Nanobody substitutions against a Vulcanisaeta glutaredoxin

The target is glutaredoxin from an unclassified Vulcanisaeta.

Target sequence: MIRKVIVITKDWDYLRSDLELLCERLIKSNVECEMRDLDDTESRQLVIRYGIENGIVRIPQIYVIKDGNIKRMHYEITKDVRLNVDSLIINIMNEVCSRE

Starting nanobody, numbered sequentially like the target: EVQLVESGGGLVQPGGSLRLSCAASGVKRGTYIMGWFRQAPGKGREFVATHFRRNGVGRTNYADSVKGRFTISRDNAGNSVYLQMNSLRAEDTAVYYCLFALFDRRGHVVDPEYWGQGTQVTVSS

Predicted starting complex, target first:
Amino acid sequence: MIRKVIVITKDWDYLRSDLELLCERLIKSNVECEMRDLDDTESRQLVIRYGIENGIVRIPQIYVIKDGNIKRMHYEITKDVRLNVDSLIINIMNEVCSRE
Amino acid sequence: EVQLVESGGGLVQPGGSLRLSCAASGVKRGTYIMGWFRQAPGKGREFVATHFRRNGVGRTNYADSVKGRFTISRDNAGNSVYLQMNSLRAEDTAVYYCLFALFDRRGHVVDPEYWGQGTQVTVSS
Repeated sequence: MIRKVIVITKDWDYLRSDLELLCERLIKSNVECEMRDLDDTESRQLVIRYGIENGIVRIPQIYVIKDGNIKRMHYEITKDVRLNVDSLIINIMNEVCSRE
Repeated sequence: EVQLVESGGGLVQPGGSLRLSCAASGVKRGTYIMGWFRQAPGKGREFVATHFRRNGVGRTNYADSVKGRFTISRDNAGNSVYLQMNSLRAEDTAVYYCLFALFDRRGHVVDPEYWGQGTQVTVSS
């Protein structure tokens, strides 16, 4: 069973520490999590297919890969300009555990 | 189009101080982040400091290696950011690059970011 989360961003992203926390908590929950740079070749393949909206690329982008299926996850940024890590983890775990 | 011009680099002795400036032009009204990265010869780009302001609230972040020695600030009128570098060390020698990027209304960073041409800082006896 392959359950992986890919986080695509850049080293200067102001949300980077929140994204690192997200990955850390996912790994503790037995979900593989990898941070990638937007400019990496592997990242470009995902972004070209799933990550362009009305000609605009935004970061971070978060993908759940489960048994060959890819879903881009949406997230909220709080009024204090932080990633809502708690709500995002819930949504990711729902996606990863959608069977049974 | 956004253009960034850095200045204030130079040669300084260990323990000395420099103040870097970055002026952005071509900036439309909006929310944005500005900051500093540095790159020593043969090494990757390293985060130094960032500052952003949204609705009058400012947030700063520093690399651990510069905390307590470097201070990022931004002028009230807009589009200039400064890096005050105190207690300089040989390992601070690098080309320092200014960064600029826009947020959308929900706080997402919009690609692409903009970089300045860089300003050389050399800390040597």

Every structure and binding outcome described here comes from computational prediction, not measurement.

What does the binder substitution L99I, in CDR3, do?

Prediction: L99I is expected to help, and the variant becomes the incumbent. Either side chain rests against target W12, so isoleucine's branching may simply fit the ring better. Binder F47 also reaches that tryptophan, and binder R59 gains a hydrogen bond to the backbone of target D80.

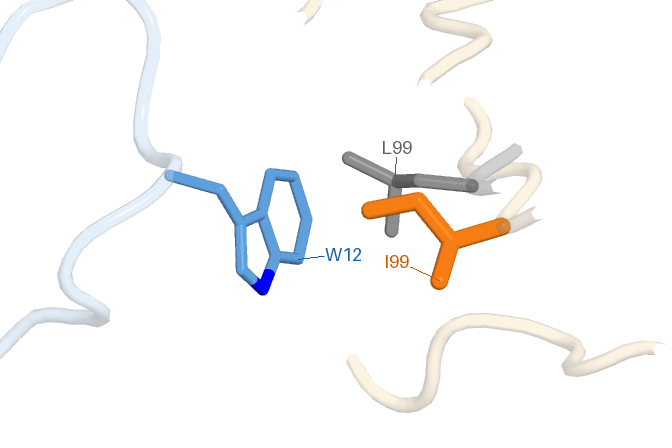
L99I beside target W12, with the old side chain gray, the new one orange and target residues blue. Each close-up shows one of several predicted models, with close polar atoms joined by dashes; the text goes by what most predictions agree on, which may be fewer bonds.

How does H108I, in CDR3, compare with the incumbent?

Prediction: This variant is expected to be a weaker binder and is dropped. Histidine lies against target R58 and Y75. In a shifted pose, isoleucine instead meets target W12, D13, Y14 and I59, and binder G107 loses its backbone hydrogen bond to target Y14. Histidine may help keep the loop in register.

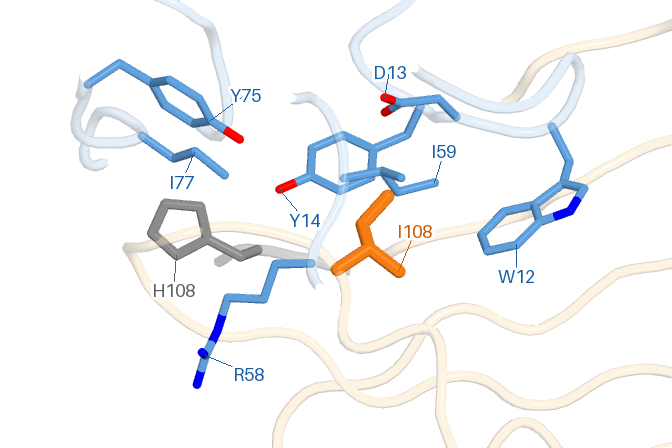
H108I with target W12, D13, Y14, R58, I59, Y75 and I77.

What follows from F103L+G107F+D111W, all in CDR3?

Prediction: The variant is more likely to bind, by the model, and all three substitutions join the incumbent. L103 stays on target Y14. F107 keeps glycine's backbone hydrogen bond while adding contact with target I77 and V81. W111 gives up a salt bridge to target K10 but still touches target L38 and V57. Binder R59 gains polar bonds to target Y14, S17 and D18. Covering more hydrophobic surface plausibly helps, though no substitution can be credited alone.

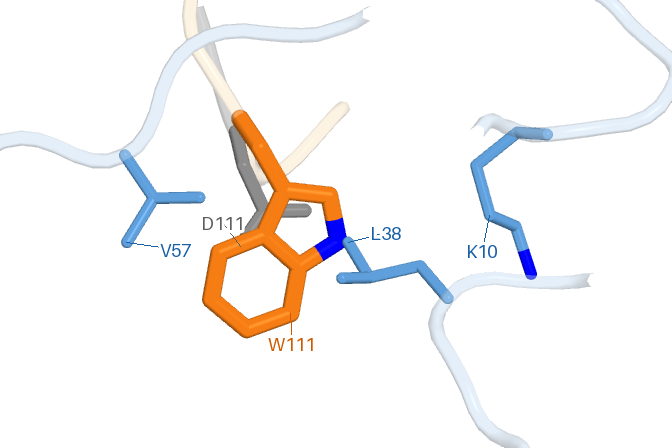
D111W with target K10, L38 and V57.

What is the effect of R59L, in CDR2?

Prediction: It is expected to hurt, so arginine stays. R59 forms a salt bridge with target D18 and hydrogen bonds to target S17 and the backbone of target Y14 and V81. Leucine's side chain can make none of these bonds and finds no lasting contact, which probably explains the decline.

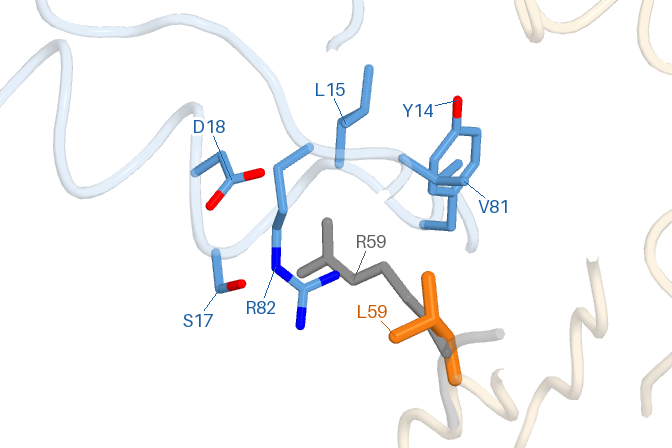
R59L with target Y14, S17, D18, V81 and R82.

How does F52Y+L103F+V110I, spanning CDR2 and CDR3, fare?

Prediction: A much weaker binder is expected, and the incumbent stands. Y52 still touches target Y14 and V81, F103 remains on target Y14, and I110 settles against target I56, which valine only grazes. Binder V57 loses target V81, but such modest changes do not explain so large a drop.

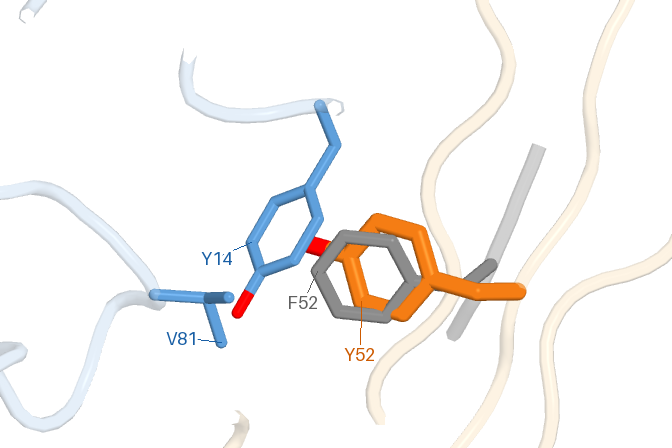
F52Y with target Y14 and V81.

What happens with T50D+V109E, in CDR2 and CDR3?

Prediction: Binding is far less likely, by the model, and the pair is discarded. No reliable complex emerges. In the incumbent, both positions touch target W12, and V109 also meets target Y14 and I59. Burying carboxylates among these largely nonpolar side chains is probably costly.

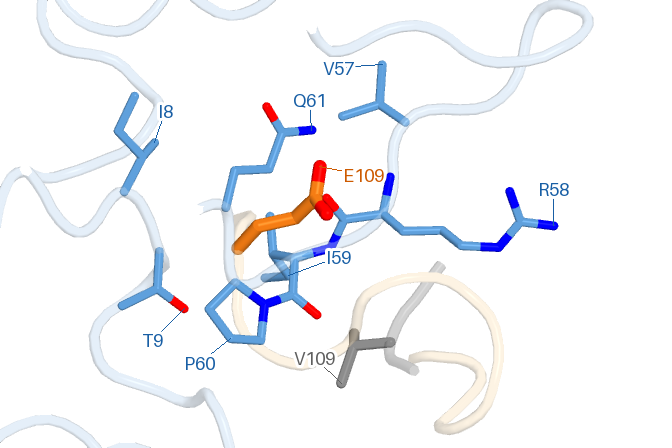
V109E laid onto the incumbent's pose, near target V57, R58, I59 and P60.

What does I33V+A101I+L103F, in CDR1 and CDR3, do?

Prediction: It is expected to hurt greatly and is not kept. A101 sits against target W12, whereas I101 has no stable partner and the binder shifts. V33 and F103 still reach target Y14, but binder F52 loses it. Position 101 may have little spare room, although this variant does not isolate it.

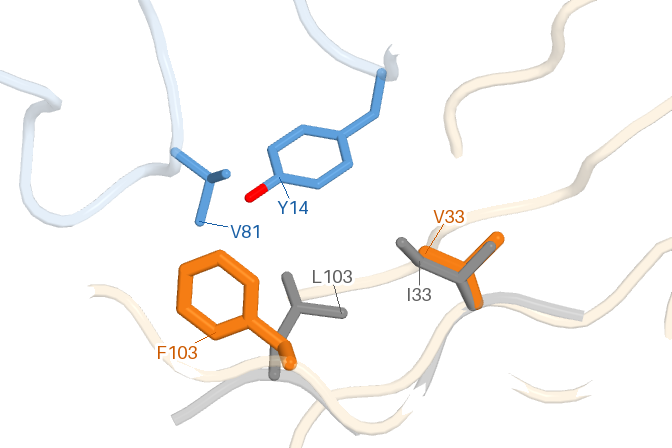
L103F and I33V with target Y14 and V81, the old binder laid onto the new pose.

Where does F52W+L103I stand against the incumbent?

Prediction: It is about equally likely to bind, by the model, so the incumbent remains. Both new residues preserve contact with target Y14, and W52 also keeps target V81. Some contacts elsewhere lapse, including the hydrogen bond from binder R59 to target S17. This patch seems to tolerate some reshaping of its hydrophobic partners.

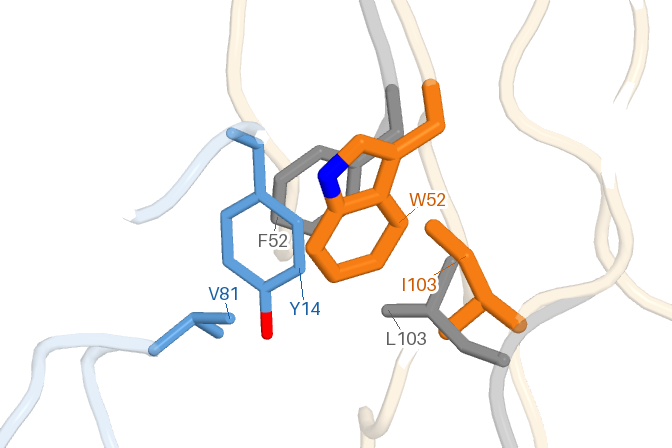
F52W+L103I with target Y14 and V81.

What comes of V57R+R59E+F107T, in CDR2 and CDR3?

Prediction: The variant is expected to be a far weaker binder and is set aside. The model cannot place it with confidence. Judging from the incumbent, E59 would face the like charge of target D18, T107 would cover less of target I77 and V81, and R57 would bring a charge against target V81. Any of these could contribute.

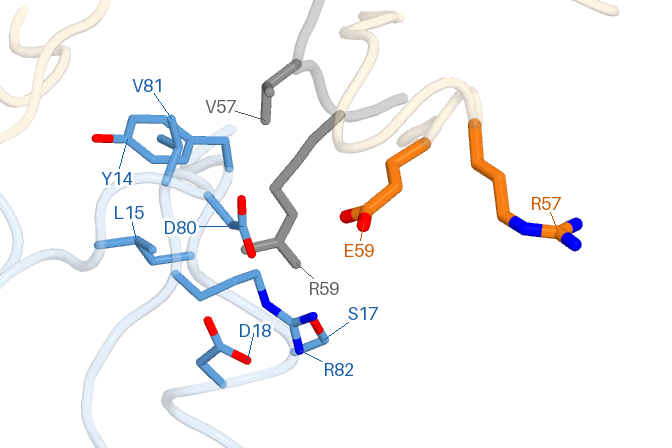
R59E and V57R with target Y14, S17, D18, D80, V81 and R82.

How does I33M+V57M+I99K, with a substitution in each CDR, perform?

Prediction: By the model it is much less likely to bind, and nothing carries forward. M33 adds target W12 to its contact with target Y14, while M57 keeps target D80 but loses target V81. K99 still lies on target W12, and placing a charge where leucine or isoleucine otherwise sits is a plausible liability.

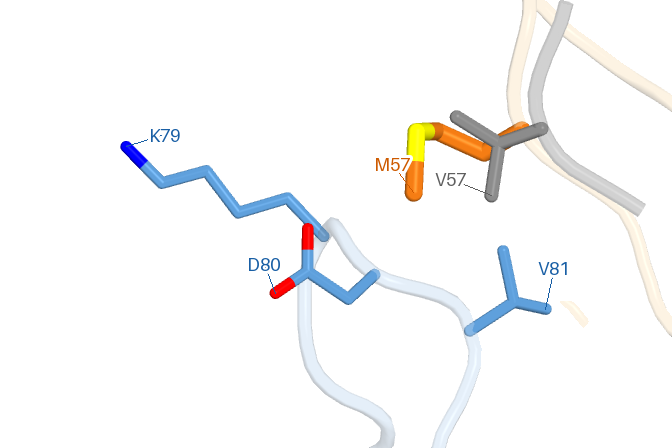
V57M with target K79, D80 and V81.

What about I33V+L103E+R106T, in CDR1 and CDR3?

Prediction: These substitutions are expected to hurt badly, leaving the incumbent in place. No dependable pose is found. Binder I33 and L103 both lean on target Y14 beforehand, while binder R106 only brushes target I77. Shortening one of the tyrosine's partners and charging another may undo the packing around it.

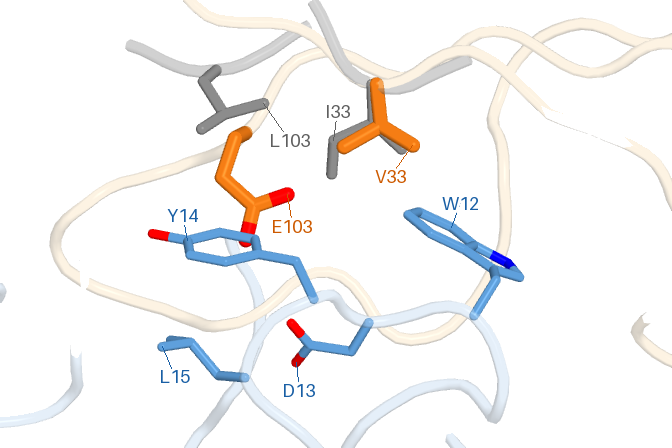
I33V and L103E laid onto the incumbent's pose, with target W12, D13, Y14 and L15.

What results from G58V+D104L+V109A, in CDR2 and CDR3?

Prediction: This is expected to be a much weaker binder and is rejected. Position 58 has no persistent contact either way. L104 forfeits the salt bridge to target R58. As the pose moves, A109 loses valine's packing on target W12, Y14 and I59, along with the backbone hydrogen bond to target I59. The missing salt bridge may let the loop slip, but the effects cannot be separated.

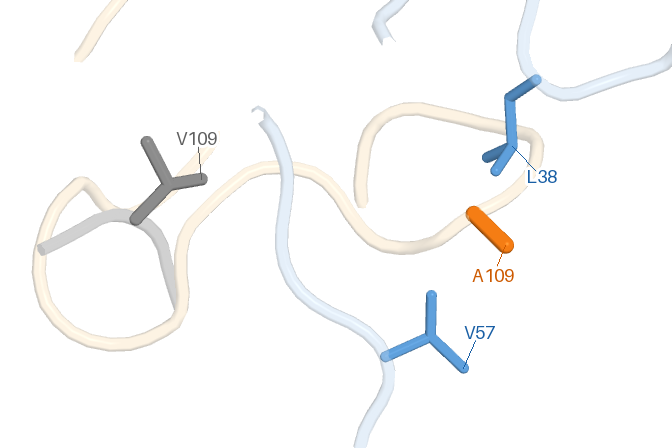
V109A with target L38 and V57, the old binder laid onto the new pose.

What does F52K do by itself?

Prediction: It makes binding far less likely, by the model, so phenylalanine is retained. Lysine reaches the same target residues, Y14 and V81. The difference is therefore probably chemical, with a flexible, charged chain standing in poorly for a flat hydrophobic ring.

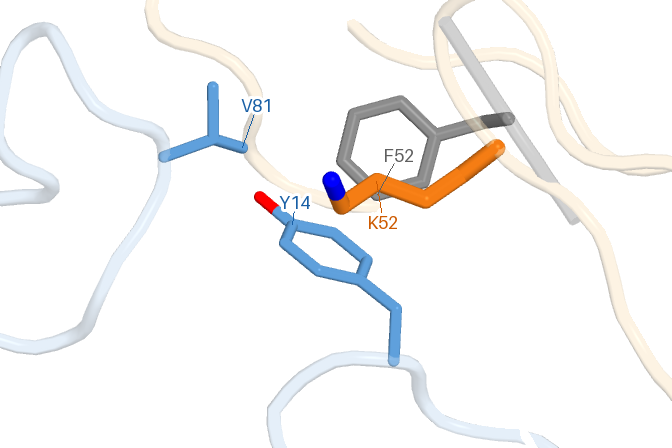
F52K with target Y14 and V81.

How does F52Y+I99A+V109F compare?

Prediction: A far weaker binder is expected, and the incumbent holds. The complex is too uncertain to read new contacts from. A99 would offer target W12 less surface than isoleucine, F109 might crowd target W12, Y14 and I59, and Y52 would add a hydroxyl near target V81.

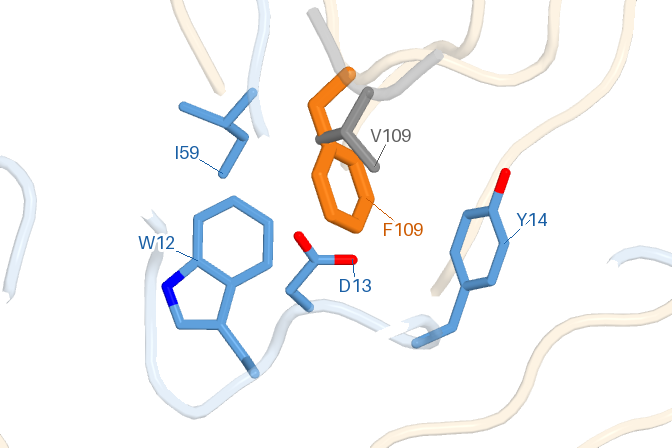
V109F with target W12, D13, Y14 and I59.

What is the outcome of W111F+E113R, in CDR3?

Prediction: The pair is expected to hurt considerably and is not adopted. F111 keeps tryptophan's contacts and adds target W12 and I59. R113, like glutamate, touches target W12, but it puts a positive charge near target K10. That repulsion may contribute, as may binder A101 losing target W12.

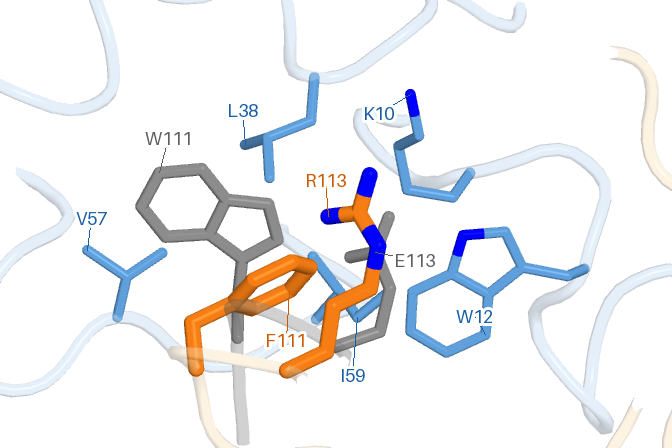
W111F+E113R with target K10, W12, L38, V57 and I59.

What changes with V57F, in the binder's CDR2?

Prediction: Expected binding is essentially unchanged, and valine stays. Both side chains rest on target D80 and V81, so the larger ring apparently finds nothing more to use.

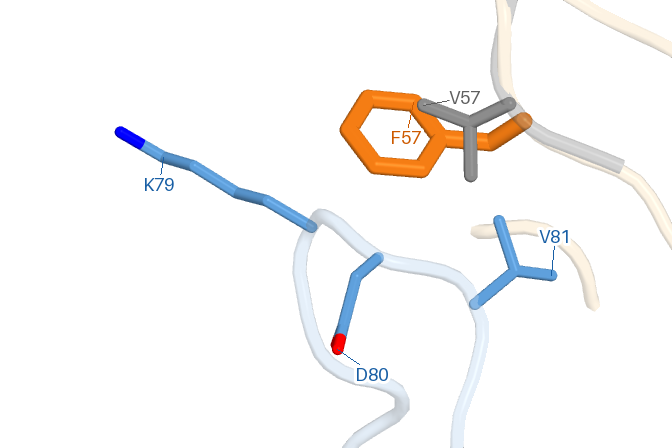
Binder V57F with target K79, D80 and V81.

How does W111G fare?

Prediction: The variant is much less likely to bind, by the model, and tryptophan is kept. W111 covers target L38 and V57 and hydrogen-bonds to the latter, backbone to backbone. Glycine only skims target V57. Since even the backbone bond disappears, the side chain may help hold this stretch of CDR3 in place.

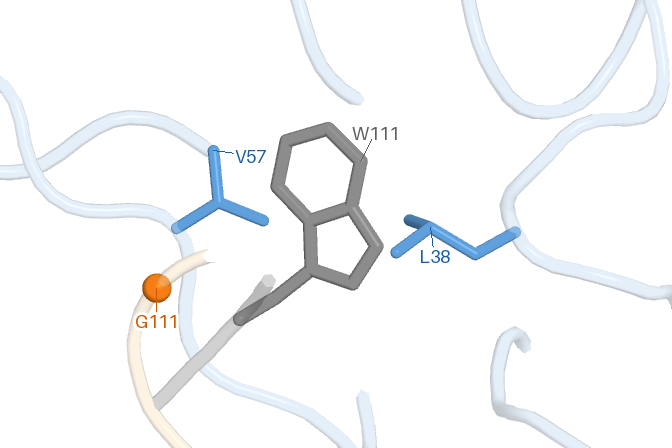
W111G with target L38 and V57.

What happens with T50R+V109A, in CDR2 and CDR3?

Prediction: This variant is expected to be a stronger binder and becomes the incumbent. Where threonine touches target W12, R50 extends to target D13 and Y14. A109 lets go of target Y14 but retains target W12 and I59, including the backbone hydrogen bond. Binder framework residue R45 gains a salt bridge to target D11, though it also nears target K10. Positive charge may suit this acidic loop. Alanine is evidently acceptable at 109 in this setting, despite its earlier showing with G58V+D104L.

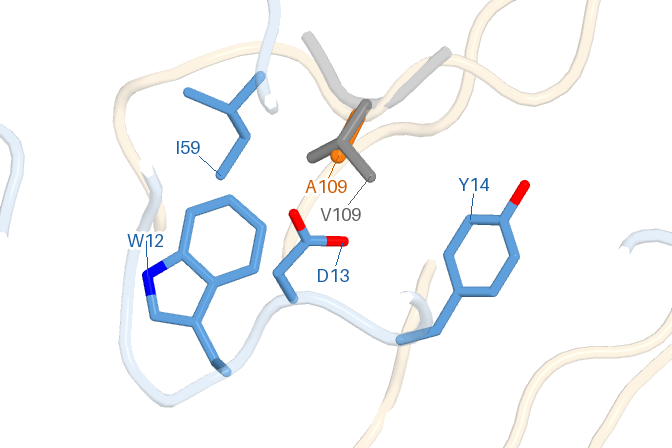
V109A with target W12, D13, Y14 and I59.

What does A109I+E113S, in CDR3, do?

Prediction: It is expected to hurt severely, and neither substitution is kept. I109 adds target D13 and Y14 to alanine's contacts, while S113 still touches target W12 but loses glutamate's hydrogen bond to it. Binder R59 also stops packing against target Y14. The lost bond, or crowding near binder R50, may outweigh the added contact.

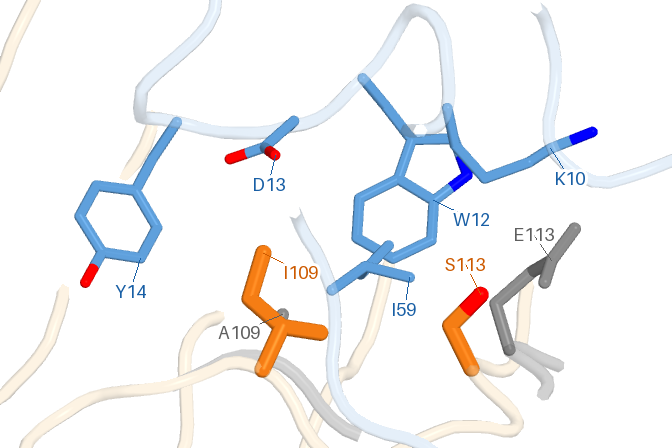
A109I+E113S with target K10, W12, D13, Y14 and I59.

The best design overall carries T50R+L99I+F103L+G107F+V109A+D111W. Its interface is modelled with confidence, and it is expected to be a much stronger binder than the starting nanobody.

Final sequence: EVQLVESGGGLVQPGGSLRLSCAASGVKRGTYIMGWFRQAPGKGREFVARHFRRNGVGRTNYADSVKGRFTISRDNAGNSVYLQMNSLRAEDTAVYYCIFALLDRRFHAVWPEYWGQGTQVTVSS

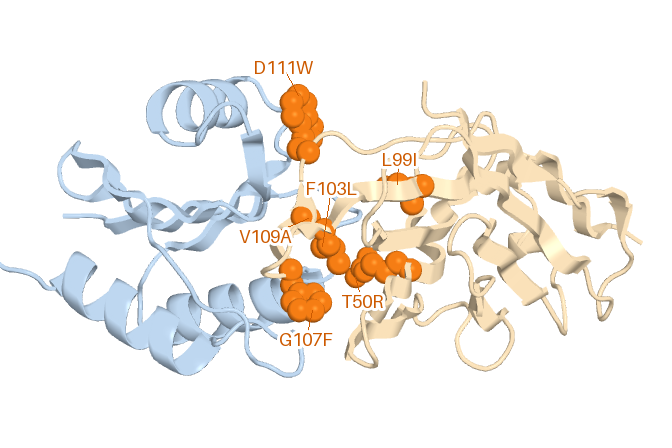
The final complex, with the target pale blue, the binder pale orange and side chains that differ from the start as orange spheres.

The predictions favor a binder that surrounds target W12 and Y14 with hydrophobic side chains: isoleucine at 33 and 99, alanine at 101, phenylalanine or tryptophan at 52, and leucine or isoleucine at 103. They favor valine at 109, or alanine alongside binder R50, with the backbone bonded to target I59. Aromatic residues at binder 107 and 111 cover the flanking patches, target I77 and V81 on one side and target L38 and V57 on the other.

Around this core, the favored polar partners are binder R59 for target S17 and D18, binder R50 for target D13, binder D104 and H108 for target R58, and binder E113 for target W12. The clearest things to avoid, each tested alone, are lysine at 52 and glycine at 111, followed by leucine at 59 and isoleucine at 108. Combined variants also argue, less directly, against charge at 99, 103 or 109, acids at 50 or 59, bulk at 101 or 109, tyrosine at 52, and giving up the acids at 104 and 113.